# Minibinder variants against a Burkholderiaceae Fis family transcriptional regulator

Target sequence: MPAAHVRSISLENHLALATIRSGQGTPEPMIALLRVLYLGYFLVESDVSDSDLALFLGAEAVLQQSIDTAANGQEWKVPDDSLVLIEQLLLRMDVLVASVPKYRYLQAWDRLGRFAISAECSPLPGSQLTEAWQ

Starting binder sequence: SKKKLKKRKEIVKEAEKLFKKNAKNNMKLLLGIFYLQELLKETEEDIESEEDEELIEEIKKAIALGKKLVKENKERRKKEQKEKQ

The site on this Fis family regulator is mostly helical. Helix 2 of the 85-residue binder lays Met27, Leu30, Leu31 and Phe34 across a largely nonpolar surface that includes target Ile31, Leu34, Tyr38, Ile67 and Phe115. Binder helix 1 meets target Ile117 and the loop after it, while helix 3 reaches the stretch from target Asp68 to Trp76.

All structures and binding effects here are computed, not measured. Each mutant is made from, and compared with, the parent, meaning the best design up to that point. Replacements are always in the binder, and target residues are labelled as such.

## 1. Leu31Asp

In this model, Leu31Asp appears to leave the binder far worse at binding the target. The parent's Leu31, on helix 2, sits among target Leu34, Tyr38, Phe115 and Ala116, whereas the mutant cannot be placed reliably. Burying a charged carboxylate among these nonpolar groups is probably costly. Leu31 stays.

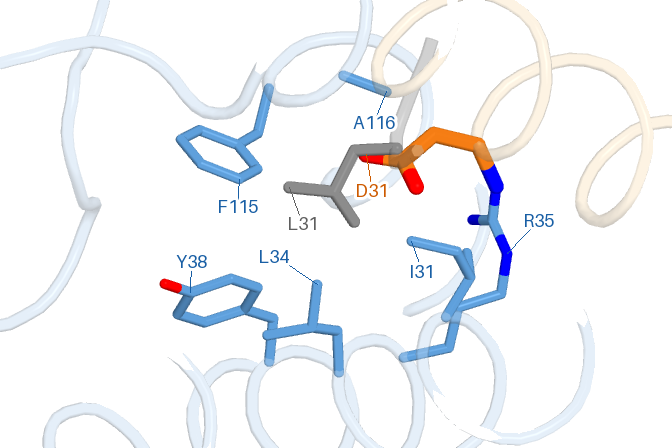
Leu31Asp, with the old side chain in gray, the new one in orange and target residues, including Leu34, Tyr38, Phe115 and Ala116, in blue. In every panel, a dashed line is a polar contact in that particular model; the text follows the consensus of the predictions, so the two can differ.

## 2. Met27Ile and Lys28Ile

The mutant carrying Met27Ile and Lys28Ile is predicted to bind far less tightly than the parent. On helix 2, Met27 touches target Leu34, Tyr38, Gln64 and Leu129, and Lys28 hydrogen-bonds to the backbone of target Phe115, Ser118 and Glu120. No dependable pose emerges for the mutant. Adjacent β-branched residues may suit the helix poorly, but their effects cannot be separated. Neither is kept.

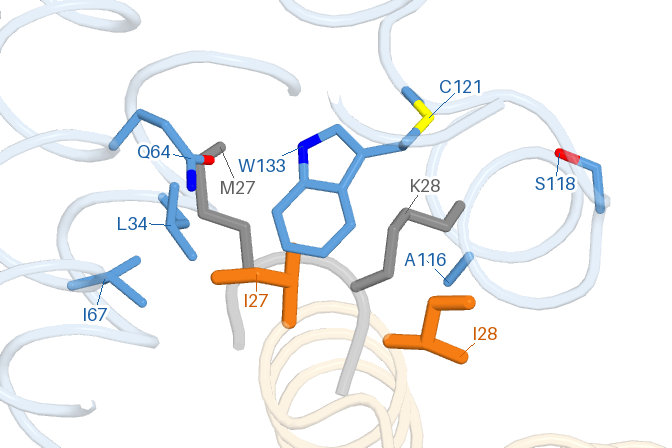
Met27Ile and Lys28Ile, with target Leu34, Gln64, Ser118 and Cys121.

## 3. Asn22Met and Lys28Ile

With Asn22Met and Lys28Ile, the binder's modelled hold on the target loosens greatly. Asn22, in the loop before helix 2, has no consistent target contact in the parent, and the mutant's placement is uncertain. Isoleucine cannot make the side-chain hydrogen bonds of Lys28. Its presence in mutant 2 as well makes it a suspect, though neither mutant tests it alone. The parent stands.

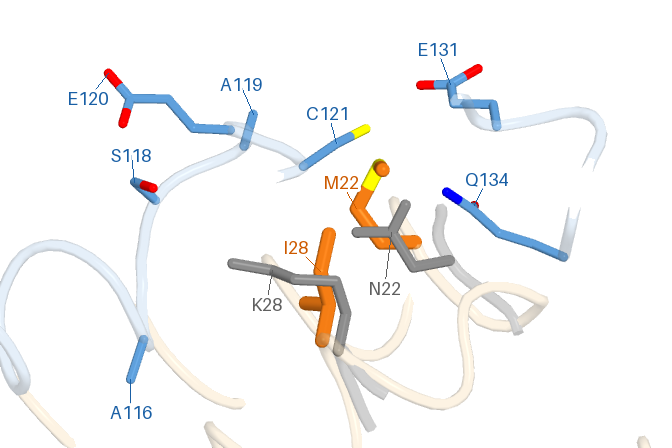
Asn22Met and Lys28Ile, with target Ser118, Ala119, Glu120 and Cys121.

## 4. Ala15Trp and Lys28Ser

Ala15Trp with Lys28Ser gives essentially no change in predicted binding. On helix 1, Ala15 only grazes target Ile117, while the larger Trp15 rests against target Ala116 and Ile117. Ser28 loses the lysine's hydrogen bonds and just brushes target Trp133 and Gln134. The binder also adopts a different pose, so this cannot be read as a simple trade of contacts. Neither replacement is carried forward.

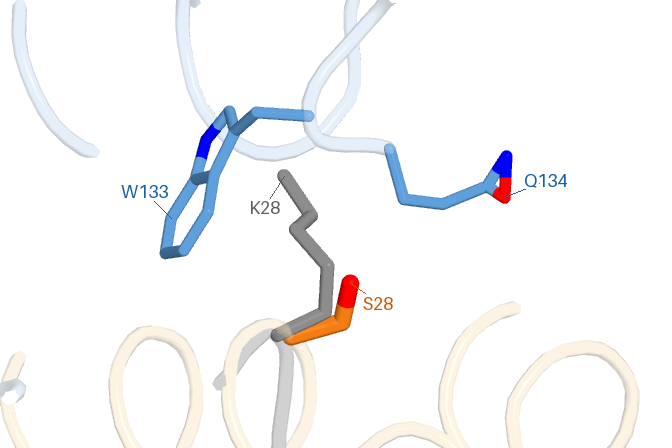
Lys28Ser with target Trp133 and Gln134, the old binder overlaid on the new pose.

## 5. Phe34Trp

In this model, Phe34Trp appears to make the binder better at binding the target. Both rings project from helix 2 toward target Ile31, Arg35, Trp109 and Leu112. Since the partners are the same, the larger indole probably fills the space between them more fully. This mutant becomes the parent.

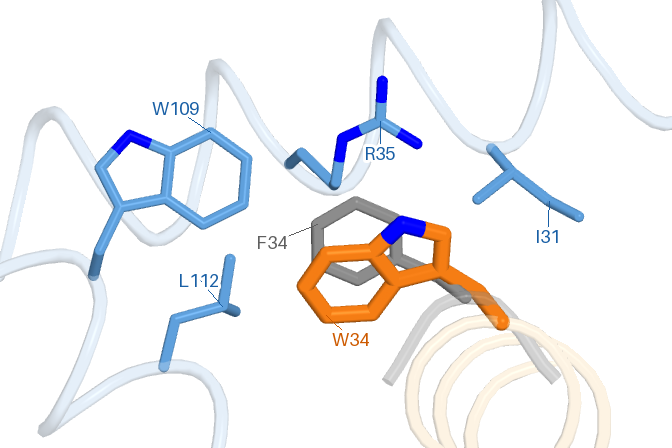
Phe34Trp, with target Ile31, Arg35, Trp109 and Leu112.

## 6. Met27Arg and Lys67Trp

The mutant carrying Met27Arg and Lys67Trp is predicted to bind more tightly than the parent. Arg27 keeps the methionine's neighbours and also reaches target Ile67 and Cys121. It forms a salt bridge with target Glu60 and hydrogen bonds to target Tyr38, Gln64 and the Cys121 backbone. On helix 3, Lys67 has no lasting contact, but Trp67 lies against target Pro27, a common pairing of aromatic and proline rings. This mutant alone cannot apportion the gain. Both replacements enter the parent.

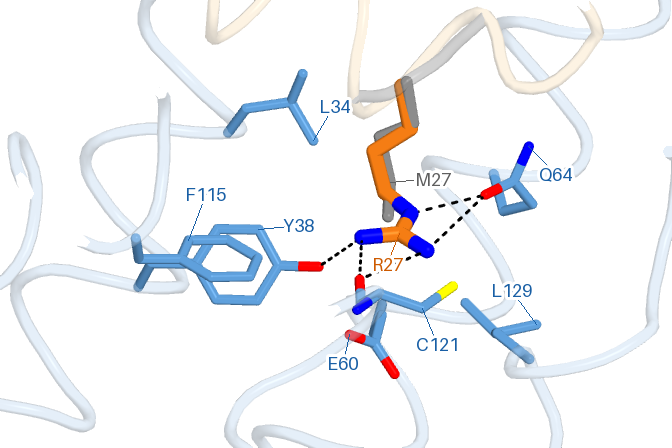
Met27Arg, with target Tyr38, Glu60, Gln64 and Cys121.

## 7. Arg77Tyr

With Arg77Tyr, the computed hold on the target is about the same. This helix 3 position gives up its salt bridge with target Asp68 and leans on target Asn72 instead. Binder Asn26 gains a hydrogen bond to target Asp68, which may offset the loss. The parent keeps Arg77.

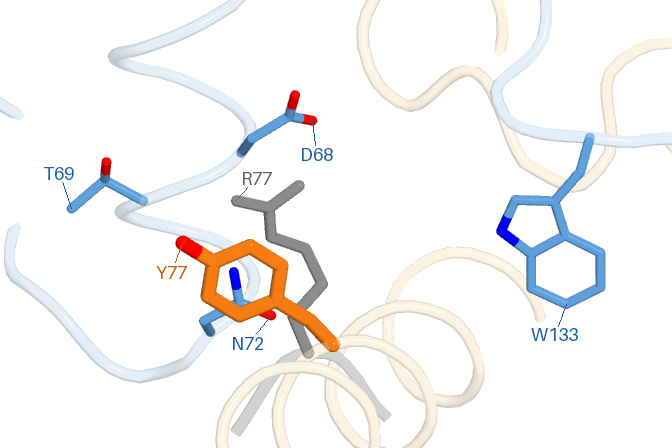
Arg77Tyr, with target Asp68 and Asn72.

## 8. Arg27Met

Arg27Met brings no real change in predicted binding. Methionine still touches target Leu34, Tyr38, Gln64 and Leu129 but lacks the arginine's polar bonds, and binder Asn26 again bonds to target Asp68. Because this reversal leaves Trp67 in place, it points to Lys67Trp as the likelier source of the gain in mutant 6. Arg27 remains in the parent.

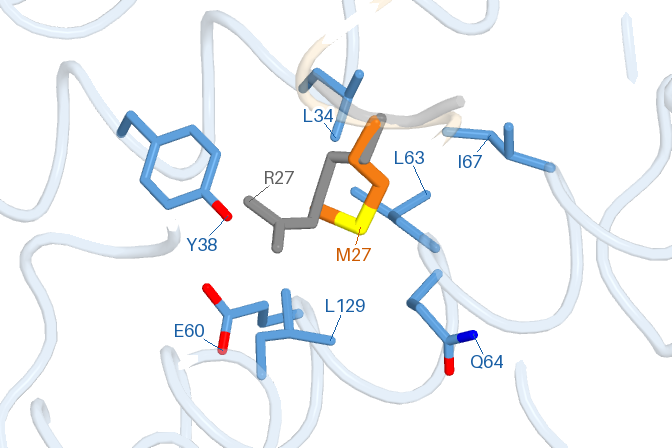
Arg27Met, with target Leu34, Tyr38, Glu60, Gln64 and Leu129.

## 9. Lys74His and Arg76His

In this model, Lys74His and Arg76His appear to leave binding no better or worse. On helix 3, Lys74 touches target Ala71 and Asn72. His74 extends this to target Ala70 and hydrogen-bonds to the backbone of that stretch, while position 76 makes no steady contact in either form. The new bonds may merely replace bonds to water. Neither replacement is kept.

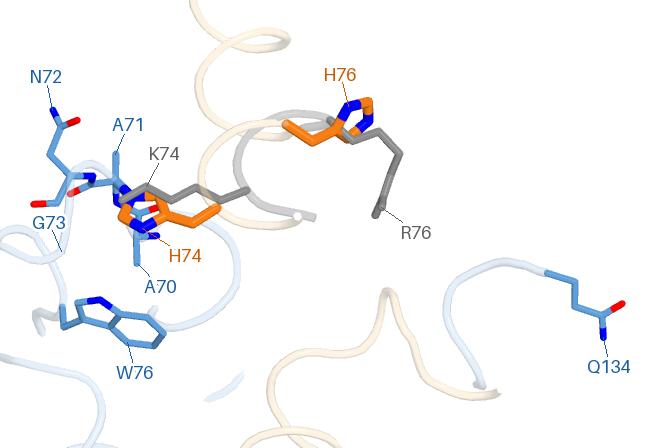
Lys74His and Arg76His, with target Ala70, Ala71 and Asn72.

## 10. Lys28Leu

The Lys28Leu mutant is expected to bind about as tightly as the parent. Leucine keeps contact with target Cys121 but loses the bonds to the backbone of target Phe115, Ser118 and Glu120. Those bonds therefore seem dispensable in this parent. The earlier isoleucine results may instead reflect side-chain shape, the accompanying replacements or the different parent. Lys28 stays.

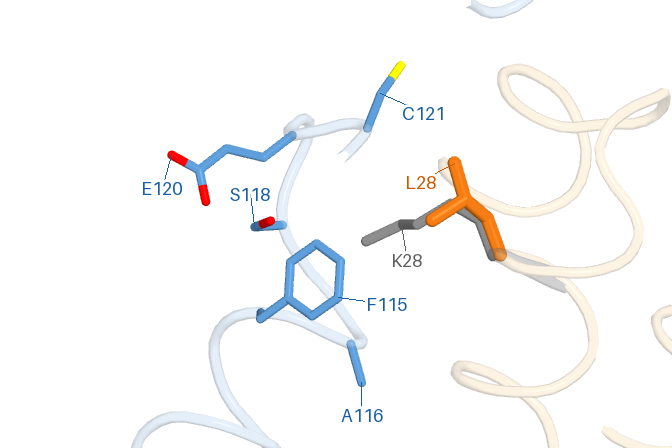
Lys28Leu, with target Phe115, Ser118, Glu120 and Cys121.

## 11. Arg27Ala

With Arg27Ala, the predicted hold on the target is essentially unchanged. Alanine reaches only target Leu34 and Gln64, and the arginine's polar network disappears. Binder Asn25 and Asn26 gain hydrogen bonds to target Gln64 and Asp68, respectively, and may compensate. As in mutant 8, a residue with many contacts proves replaceable in the model. The parent stands.

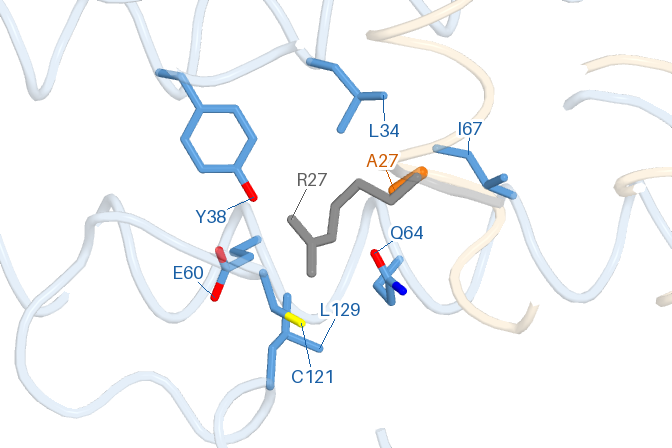
Arg27Ala, with target Leu34, Tyr38, Glu60 and Gln64.

## 12. Arg27Thr and Lys28Tyr

Arg27Thr with Lys28Tyr gives a binder predicted to be worse. Thr27 retains only target Leu34 and Leu129 as partners. Tyr28 lies against target Phe115, Leu129 and Ala132, exchanging the lysine's hydrogen bonds for others to the backbone of target Ser122 and Leu129. Each position has separately tolerated losing its polar bonds, so the cost may come from losing both sets, from threonine's β-branching or from tyrosine's bulk. The pair is dropped.

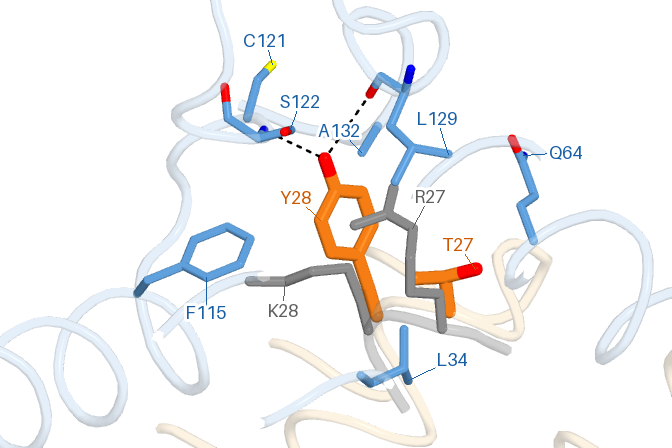
Arg27Thr and Lys28Tyr, with target Leu34, Phe115, Ser122, Leu129 and Ala132.

## 13. Leu31Asp

In this model, Leu31Asp appears to leave the current parent far worse at binding. This time a pose is available: aspartate touches target Ala116 but loses the leucine's contacts with target Leu34, Tyr38 and Phe115. The salt bridge from binder Arg27 to target Glu60 also goes. The improvements since mutant 1 apparently cannot make up for a charge in this nonpolar patch. Leu31 stays.

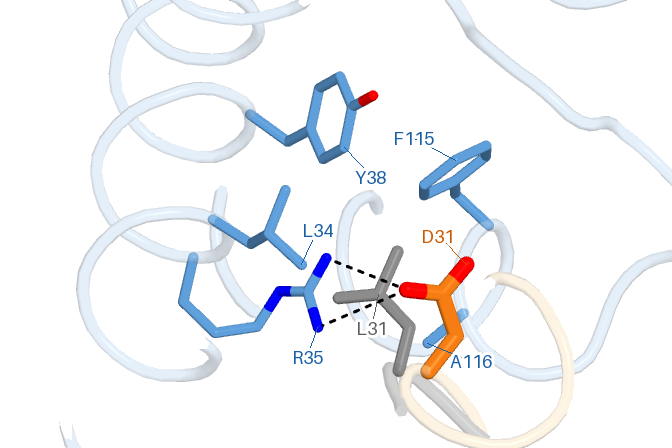
Leu31Asp, with target Leu34, Arg35, Tyr38, Phe115 and Ala116.

## 14. Asn22Leu

The Asn22Leu mutant is predicted to bind more tightly than the parent. Asn22 only skims target Ser118 and Ala119, whereas leucine settles against target Ala119, Cys121 and Ala132. A nonpolar side chain in this binder loop probably helps by covering those small, nonpolar loop residues of the target. Leu22 is carried forward.

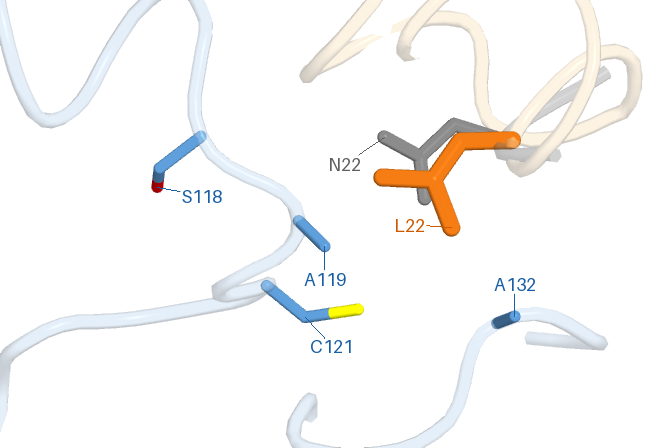
Asn22Leu, with target Ser118, Ala119, Cys121 and Ala132.

## 15. Ile11Leu and Leu22Gln

With Ile11Leu and Leu22Gln, the modelled hold stays about the same. On helix 1, Leu11 makes fainter contact with target Ile117 than isoleucine does. Gln22 trades the leucine's packing for a hydrogen bond to the backbone of target Ala119. Position 22 may thus be able to engage this loop in either way, with glutamine reaching farther than asparagine. The parent is retained.

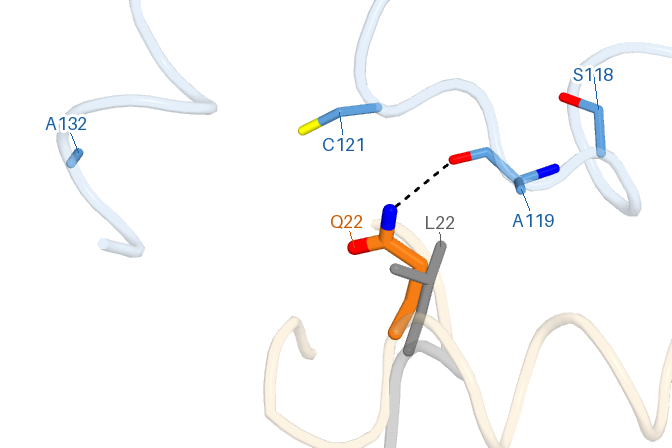
Leu22Gln, with target Ala119, Cys121 and Ala132.

## 16. Leu18Thr and Tyr35Arg

Leu18Thr with Tyr35Arg gives a binder predicted to be better. On helix 1, Leu18 simply touches target Ile117. Thr18 also hydrogen-bonds to that residue's backbone and contacts target Ser118. Binder Glu14 and Ala15 now meet target Ile117 too, suggesting that the smaller side chain lets the helix sit closer. On helix 2, Arg35 keeps the tyrosine's contacts with target Gly113 and Ile117 but loses target Ala116. Both replacements enter the parent.

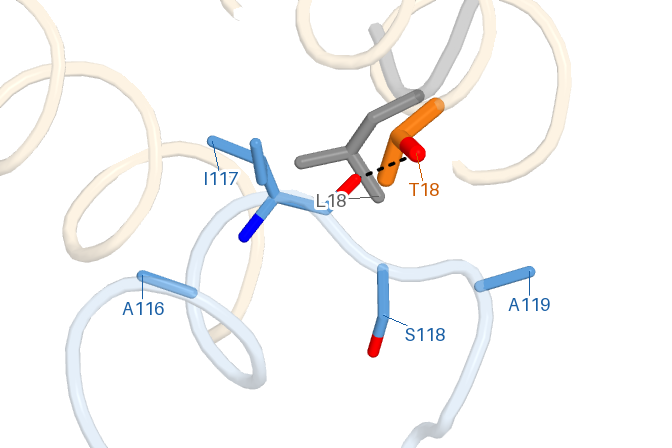
Leu18Thr, with target Ala116, Ile117, Ser118 and Ala119.

## 17. Arg35Tyr

In this model, Arg35Tyr appears to make binding neither better nor worse. Either side chain lies along target Gly113 and Ile117. Restoring tyrosine does not undo the gain of mutant 16, so that gain probably belongs to Leu18Thr. The parent keeps Arg35.

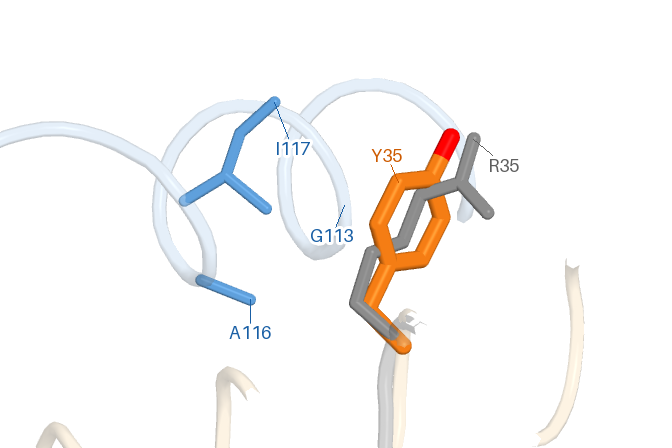
Arg35Tyr, with target Gly113, Ala116 and Ile117.

## 18. Asn25Val and Leu30Tyr

The mutant carrying Asn25Val and Leu30Tyr is predicted to bind about as tightly as the parent. In the binder loop, Val25 rests on target Ala132, which Asn25 only grazes. On helix 2, Tyr30 keeps the leucine's contacts with target Ile31, Ile67 and Trp76, but exchanges target Leu34 for target Pro27. Binder Arg27 loses its salt bridge with target Glu60. These shifts may be minor or may cancel, and neither replacement is kept.

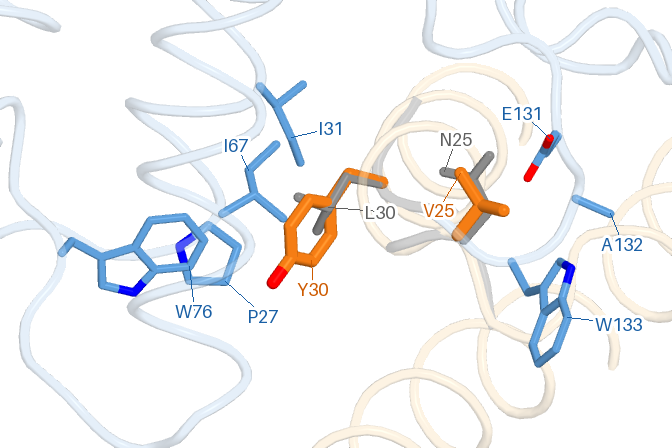
Asn25Val and Leu30Tyr, with target Pro27, Ile31, Ile67, Trp76 and Ala132.

## Best design

Mutant 16 is the best design, with predicted binding far better than that of the start. It carries Leu18Thr, Asn22Leu, Met27Arg, Phe34Trp, Tyr35Arg and Lys67Trp.

Final sequence: SKKKLKKRKEIVKEAEKTFKKLAKNNRKLLLGIWRLQELLKETEEDIESEEDEELIEEIKKAIALGWKLVKENKERRKKEQKEKQ

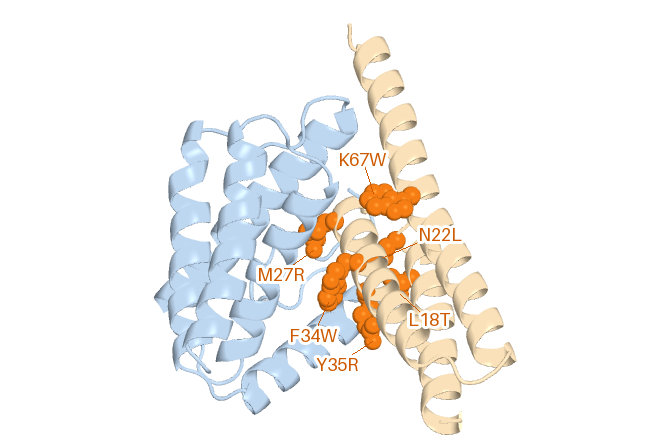
The whole final complex, with the target in pale blue, the binder in pale orange and side chains that differ from the start as orange spheres.

## What this target wants from a binder

The predictions favor a nonpolar core on binder helix 2. Leucine at position 31 suits target Leu34, Tyr38, Phe115 and Ala116, and tryptophan is preferred to phenylalanine at position 34, beside target Trp109 and Leu112. Around that core, they favor threonine at binder position 18 to bond with the backbone of target Ile117, and leucine, or perhaps glutamine, at position 22 to engage target Ala119. Tryptophan at position 67 probably helps by covering target Pro27.

Extra polar contacts do not reliably improve predicted binding. Binder position 27 accepts arginine, methionine or alanine, position 28 accepts lysine or leucine, and positions 35 and 77 accept arginine or tyrosine.

The clearest thing to avoid is aspartate at binder position 31. The predictions also disfavor both tested pairs containing Ile28, and Thr27 combined with Tyr28, although no single replacement in those pairs can be assigned the loss.